User: A tryptophan sits in a loop at the site of interest on this target, a HicB family antitoxin from Campylobacter. How do swaps in a nanobody change its fit there?

Target sequence: MKDLEYYLNLPYKIEIEKIPENDGGGYCAMMPEFKGTALFWGDGKSEVEALKDLKLAFKSALTGLIESGKKIPEPKAKTDKTKSIAITLKQSVIDRIDRHAKELGISRSALIFKGMDSYLNNVMKA

Starting nanobody: QVQLQESGGGLVQPGGSLRLSCAASGFTFSSYAMSWVRQAPEKGLEWVSTILRYGGTTYYKDSVKGRFTVSRDNAKNTLYLQMNSLKPEDAAQYYCARAGGGKVAQFPAGYDLRGQGTQVTVSS

Predicted starting complex, target first:
Amino acid sequence: MKDLEYYLNLPYKIEIEKIPENDGGGYCAMMPEFKGTALFWGDGKSEVEALKDLKLAFKSALTGLIESGKKIPEPKAKTDKTKSIAITLKQSVIDRIDRHAKELGISRSALIFKGMDSYLNNVMKA
Amino acid sequence: QVQLQESGGGLVQPGGSLRLSCAASGFTFSSYAMSWVRQAPEKGLEWVSTILRYGGTTYYKDSVKGRFTVSRDNAKNTLYLQMNSLKPEDAAQYYCARAGGGKVAQFPAGYDLRGQGTQVTVSS
């Protein structure tokens, strides 16, 4: 029914922690939604290496869970709520965005969303 | 040369306590997550607890949570399991295990080194 590919494409959370030098250093990556179901992790000398290692462990954990018939948690469906994020842009870009947003009668955030949504729909397969 | 040696098992009454130790040698202990697994007679291996490399992150099987505490001393290359409020269902051969490639604590295929074990018996 639901197979390995289905779960591999779900938007699970990933947490990365820097490991103290006294414990060998590097980074450890984990998926907290699997707490209580399966314990797996990735580690490496960099965040990228830890993520790559986690991906292998995740695939192995999913294979075992599917074969054993255990219930596999899914990320909670997110309510489509507005969240604040921080981005860094050159001032000239911010000024350009603000000028056009004012001309359109919308917020800076609304214009940024419209631009990104348009790009994703017209350039990327959505 | 690469070895894990468990100790500290024994006979205890229900509600009693034991502290297990696992001495590691022949490898860089601080570079590995470590687990406790157990096996009761005629049963497969059952995961009990895991501690990650830096010792601050611990995980427990639900049935032992609040009663068992895993810890490690990387300077002494030693893994510990403090077992309190022991129940008859906790009786088993207890093994410490080093996580290998694939790093999946709840499936025994993810461990590449395991000791000989120490017996915990819980009886009135």

Expert: That tryptophan is the target's W41, with each chain numbered sequentially rather than by an antibody scheme. All structures and binding outcomes here come from a predictive model, and none is measured. Each step edits the current lead, initially the starting nanobody, which the model cannot place reliably on the target.

User: What does Y54S do in the binder's CDR2?

Expert: Y54 has no dependable contacts to describe. The variant is predicted to bind worse, so the start remains the current lead. Its placement is also uncertain, leaving the result unexplained.

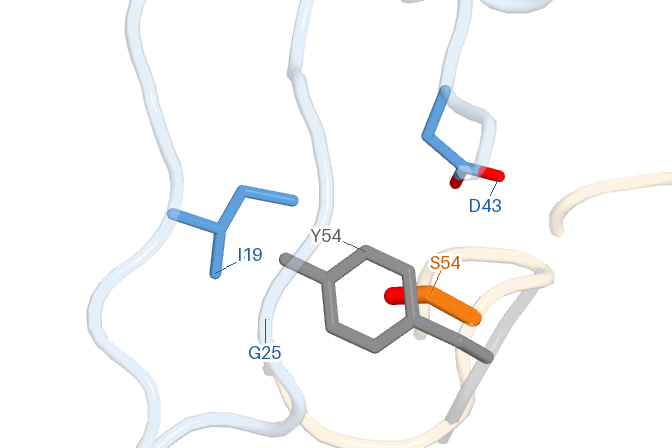
Y54S near target I19, G25 and D43, with the old binder overlaid on the new pose, the old side chain gray, the new one orange and target residues blue. The close-ups each come from a single predicted structure, whose polar contacts are dashed; the text follows the consensus of the predictions, so the two can differ.

User: And S30N+R53S+G55R?

Expert: S30 lies in CDR1 and the others in CDR2, all without assignable partners. The predicted effect is negative, and the swaps are dropped. The binder still has no settled position, and no single swap can be blamed.

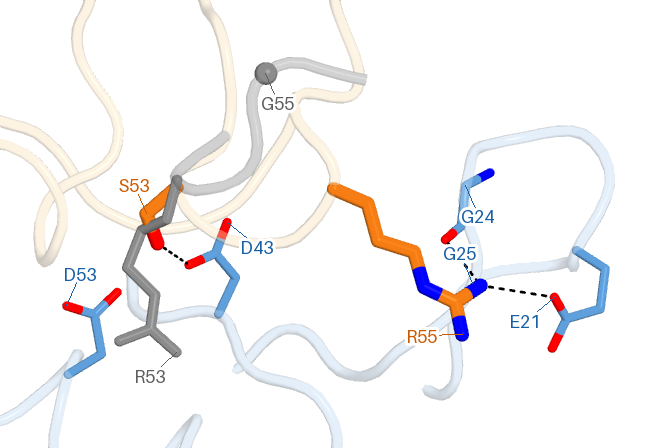
R53S and G55R near target E21, G24, G25, D43 and D53, with the old binder overlaid on the new pose.

User: What about G101P in CDR3?

Expert: The contacts of G101 are likewise unknown. Predicted binding is about unchanged, so the start stays. The proline version cannot be placed reliably either.

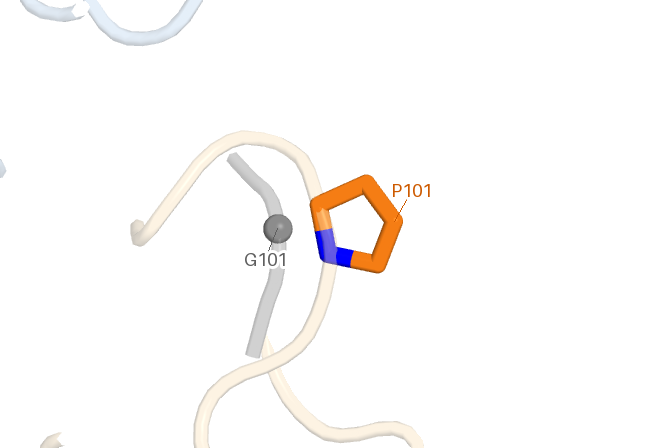
G101P, with no target residue near enough to draw.

User: How does Y54S+G55S+T57N fare?

Expert: None of these CDR2 residues has a defined partner beforehand. This variant is expected to be a stronger binder and becomes the current lead. A pose now emerges: S54 hydrogen-bonds to target E17, N57 grazes that same glutamate, and S55 brushes target D23. Small polar side chains plausibly suit this acidic patch. Y54S alone is computed to be unfavorable, so the gain seems to need one or both of its companions.

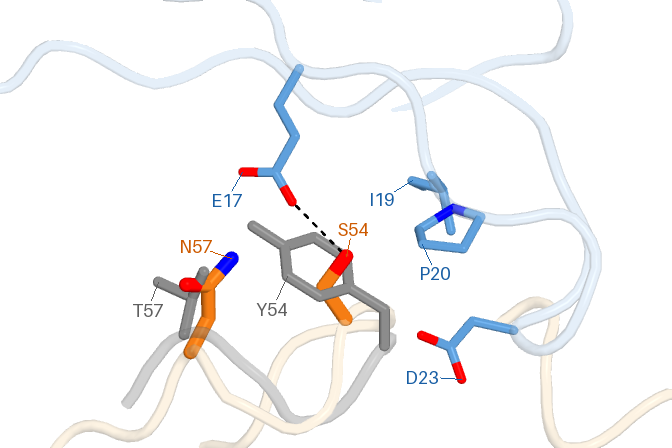
Y54S and T57N with target E17, I19, P20 and D23.

User: What does G101P do on this background?

Expert: G101 makes no consistent contact with the target. The swap is predicted to bind far better and is carried forward. P101 only skims target D53. Elsewhere, the binder's S55 gains a backbone hydrogen bond to target D23, while its L52, N74 and A105 lose contacts with target M30, D23 and W41, respectively.

These contacts hardly explain so large a gain. Proline restricts the backbone and may hold CDR3 in a useful shape. Since it makes little difference in the starting design, that benefit apparently depends on the CDR2 swaps.

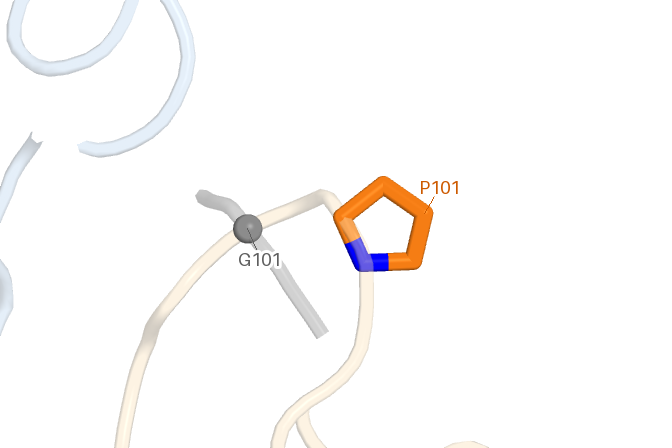
G101P with the old binder overlaid on the new pose and no target residue within drawing range.

User: What happens with T50V+R53Y+G102S?

Expert: In the current lead, T50 rests against target L39, R53 hydrogen-bonds to the backbone of target G25, and G102 lightly meets target A57 and S60. The combination is computed to be highly unfavorable and is discarded. V50 only grazes L39 and W41, Y53 lies against target I19, C28 and D43, and S102 remains as loosely engaged as the glycine. Binder N57 also loses a hydrogen bond it makes to target E17 in the lead. The lost hydrogen bonds may matter, but this step cannot separate the swaps.

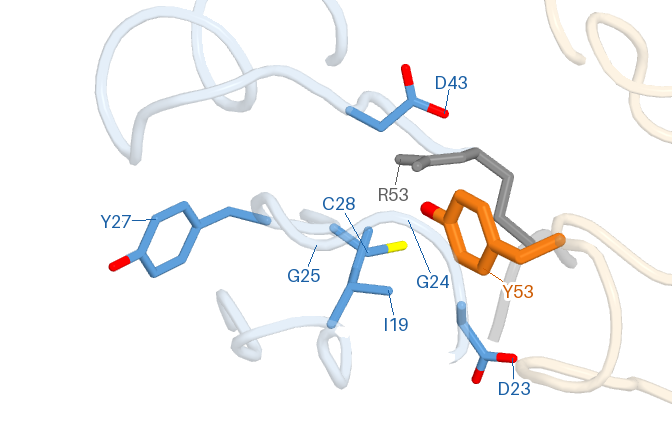
R53Y with target I19, D23, G24, G25, Y27, C28 and D43.

User: And R53L by itself?

Expert: This replaces the arginine bonded to the target's G25 backbone. The variant is less likely to bind, by the model, so R53 stays. Leucine sits against target I19 and D43, and binder L52 regains target M30. However, N57 loses its bond to E17, and binder V104 parts from target F40 and A57. Leucine's side chain cannot donate a hydrogen bond, and nonpolar contact seems an inadequate substitute.

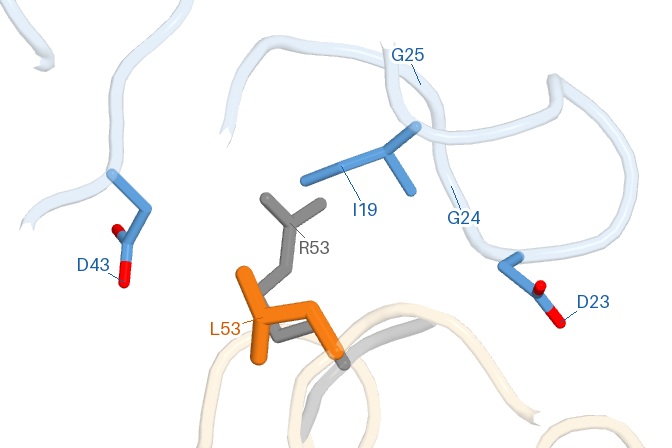
R53L with target I19, D23, G24, G25 and D43.

User: What about T50N?

Expert: T50 is the CDR2 residue leaning on target L39. The predicted effect is strongly negative, and threonine is retained. N50 still meets L39, but the bond from binder N57 to target E17 disappears. A polar amide may suit a leucine neighbor less than threonine's methyl group does. Valine also appears here in a poorly rated combination, so nothing shows that greater hydrophobicity would help.

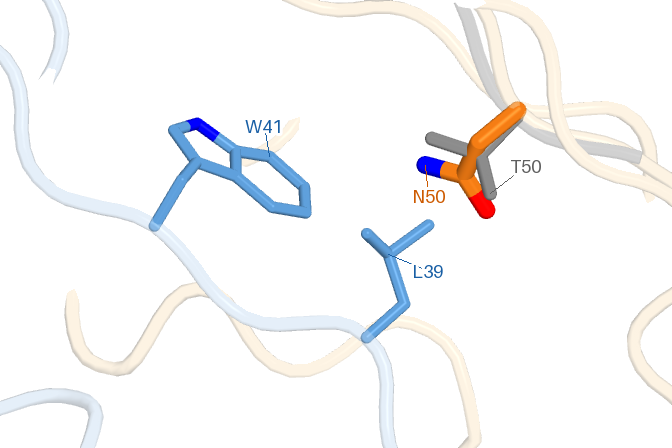
T50N with target L39 and W41.

User: How does G102H compare?

Expert: G102, in CDR3, just reaches A57 and S60 on a target helix. With histidine the design is predicted to bind better, and it becomes the current lead. H102 settles against S60, although binder K103 loses a salt bridge to target D43 and V104 loses contact with F40. A side chain large enough to lie against the helix probably supplies contact that glycine cannot.

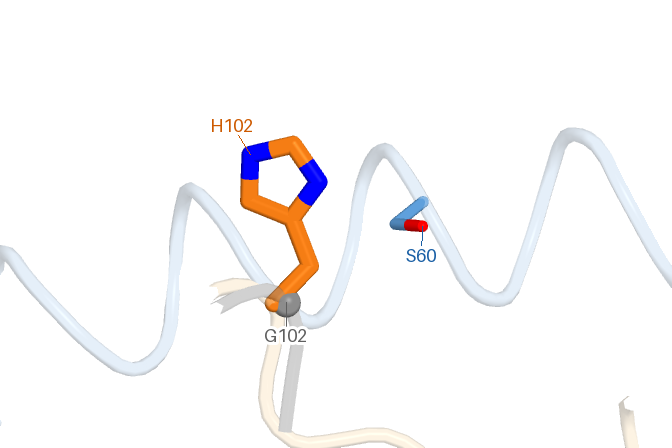
G102H with target S60.

User: What does V104S do?

Expert: V104 nestles against A57, S60 and A61 of that helix. The serine variant is expected to be a weaker binder and is set aside. S104 contacts target F40 instead. Binder Q106 loses its contact with target A38 and its hydrogen bond to the L39 backbone. S55 gains a hydrogen bond to D23, and K103 trades close packing with D43 for a salt bridge. The alanine-lined helix face likely prefers a small hydrophobic partner.

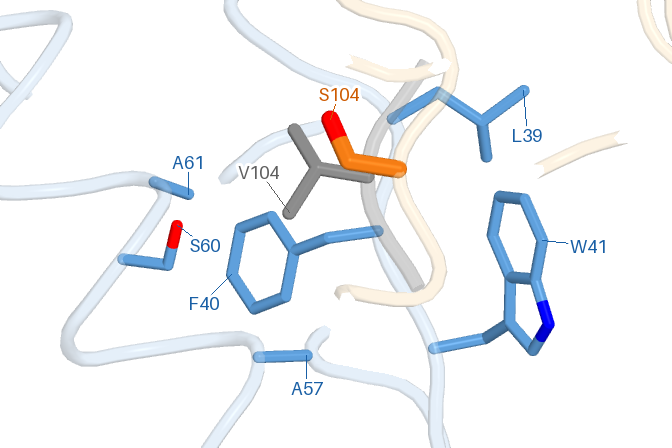
V104S with target L39, F40, W41, A57, S60 and A61.

User: And L52V?

Expert: L52, in CDR2, lies against target W41. The swap is computed to be very unfavorable, so leucine stays. Valine still touches W41, and binder R53 and K103 both gain salt bridges to target D43, while S55 loses its backbone bond to D23. The contacts do not clearly account for the size of the drop. Perhaps the shorter, beta-branched valine reaches the ring only by shifting CDR2.

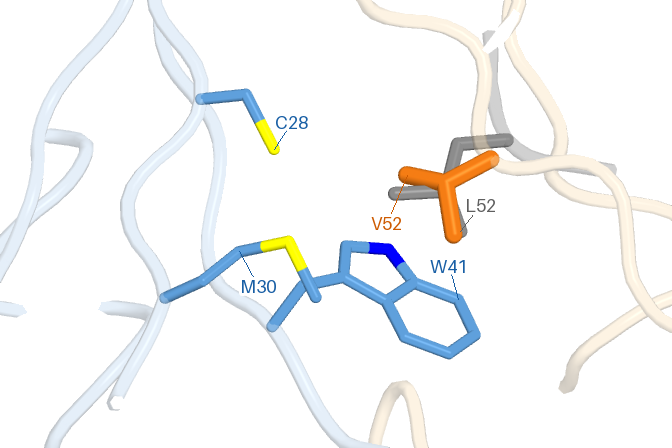
L52V with target C28, M30 and W41.

User: What comes of P101N+K103L+F107P?

Expert: All are in CDR3. P101 skims target D53, and F107 covers target G64 and L65. K103 pairs backbone to backbone with W41, lies along W41, D43 and D53, and forms a salt bridge with D53. The variant is much less likely to bind, by the model, and the current lead stands.

N101 contacts W41 and hydrogen-bonds to its backbone and to D53, but L103 only brushes L39 and W41, and P107 has no lasting contact. Binder R53, S54 and H102 gain interactions, while S55 and V104 lose some and A105 gives up its backbone pairing with target L39. The loop's fit is probably disrupted, though the swaps' individual shares are unknown.

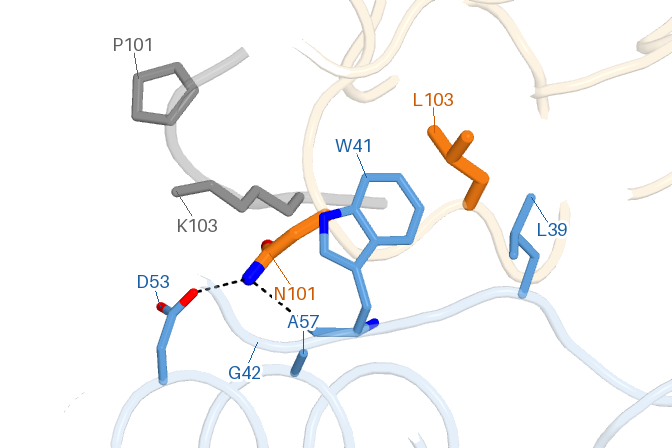
K103L and P101N near target L39, W41, G42, D53 and A57, with the old binder overlaid on the new pose.

User: How about A33F in CDR1?

Expert: A33 sets its methyl group against target W41. The phenylalanine version is predicted to bind far worse and is not kept. F33 touches target C28 and W41, and binder R53 and K103 gain salt bridges to D43, but L52 loses contact with W41. The bulky ring likely crowds the leucine away from the tryptophan.

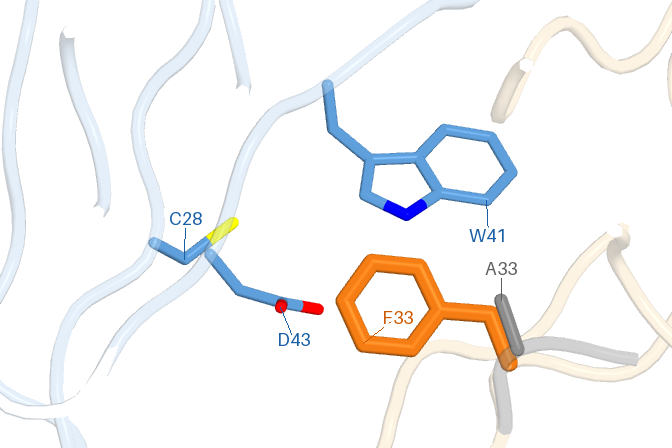
A33F with target C28, W41 and D43.

User: What does L52H+R53H+S54T give?

Expert: L52 contacts target W41, R53 bonds to the G25 backbone, and S54 now sits loosely by target I19, P20 and D23. The predicted effect is negative and large, so the lead is unchanged. The model can no longer place the binder reliably. Disturbing the W41 and G25 contacts together could be responsible, but there are no trustworthy new contacts to check.

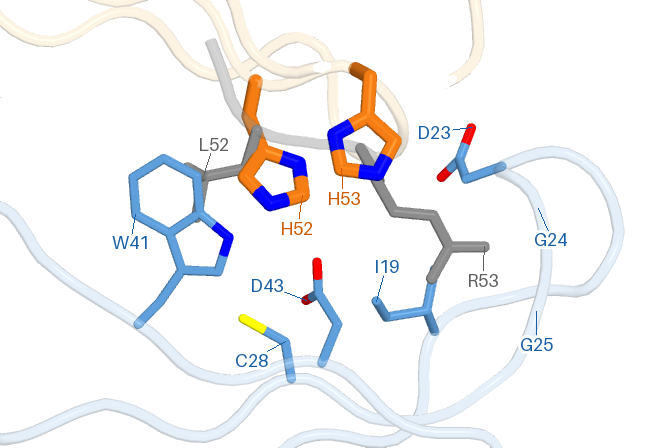
R53H and L52H with target I19, D23, G24, G25, C28, W41 and D43.

User: And R53H alone?

Expert: The arginine's partner is again the target's G25 backbone. This variant is expected to be a much weaker binder, and R53 remains. H53 touches target I19 and hydrogen-bonds to D43. Binder S54 gains contact with D23 and K103 a salt bridge to D43, while S55 loses its backbone bond to D23. Like leucine and tyrosine, histidine finds other partners but misses the G25 bond, suggesting that arginine's reach matters.

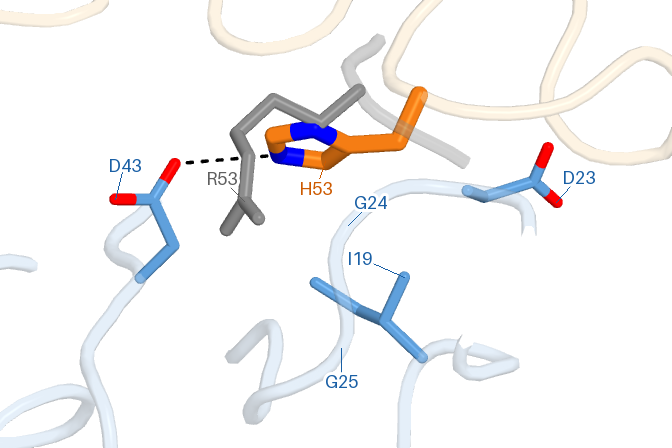
R53H with target I19, D23, G24, G25 and D43.

User: What about H102D?

Expert: H102 rests on target S60. The predicted effect is roughly neutral, so the lead keeps histidine. D102 also rests on S60. Binder S55, K103 and A105 gain interactions with target D23, D43 and W41, respectively, while V104 loses A57. Contact with S60 appears more important here than charge.

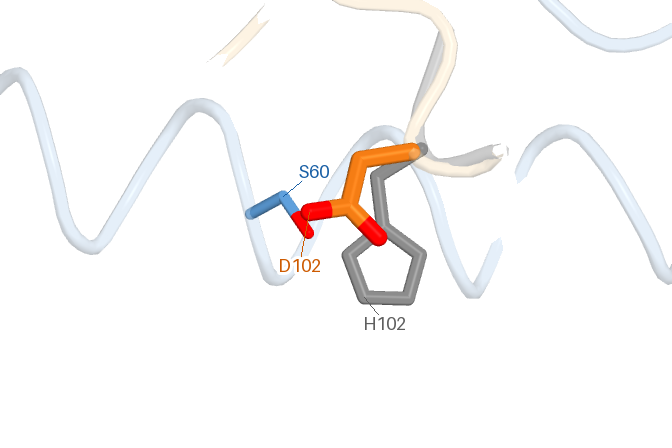
H102D with target S60.

User: How does A33P+K103Y+A105F fare?

Expert: A33 touches target W41, and K103 engages W41, D43 and D53. A105 lies against target L39 and pairs with its backbone. The set is computed to be strongly unfavorable and is dropped. No dependable pose remains. Large aromatics may obstruct the close approach of the backbones, but the proline could also contribute.

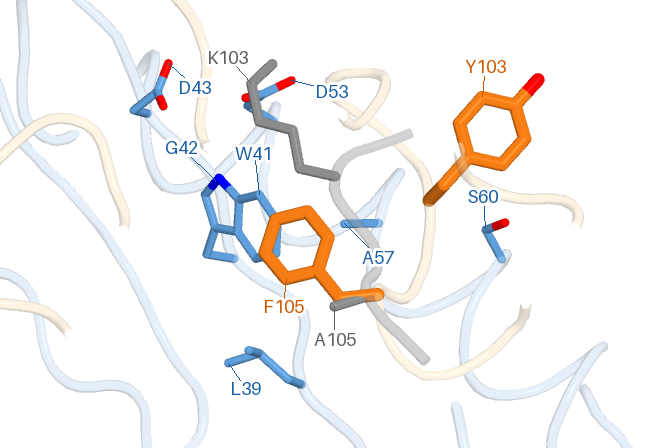
K103Y and A105F overlaid on the earlier design's pose, with target L39, W41, G42, D43, D53, A57 and S60.

User: Which design ranks highest overall?

Expert: The one carrying Y54S+G55S+T57N+G101P+G102H. It is predicted to bind far better than the start, with a confidently modelled interface.

Its sequence: QVQLQESGGGLVQPGGSLRLSCAASGFTFSSYAMSWVRQAPEKGLEWVSTILRSSGNTYYKDSVKGRFTVSRDNAKNTLYLQMNSLKPEDAAQYYCARAGPHKVAQFPAGYDLRGQGTQVTVSS

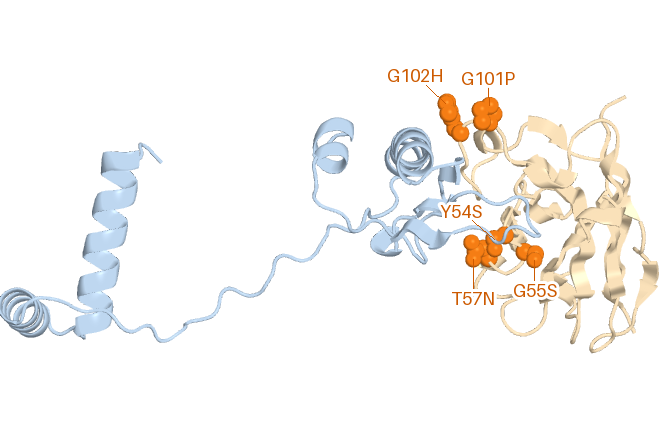
The whole final complex, with the target pale blue, the binder pale orange and side chains that differ from the start as orange spheres.

User: So what does this target want from a binder?

Expert: The predictions favor a snug nonpolar setting for target W41, formed by binder A33, L52, A99 and the long side chain of K103, with a small residue at 33 and leucine at 52. Nearby, binder T50 and Y59 cover target L39, and Y59 also meets M30.

In CDR3, they favor hydrogen bonds from K103, A105 and Q106 to the target backbone at W41 and L39, plus a salt bridge from K103 to target D53. The target's helical surface takes hydrophobic V104 and F107, and either histidine or aspartate at 102. Proline at 101 is favored alongside the small polar CDR2 residues at 54, 55 and 57, which face target E17 and D23. Arginine is preferred at 53, where it reaches the target's G25 backbone.

The predictions argue against bulk at 33, a shorter side chain at 52 or 53, asparagine at 50 and serine at 104. Extra salt bridges to target D43 are a poor guide, since they appear in several variants expected to bind worse.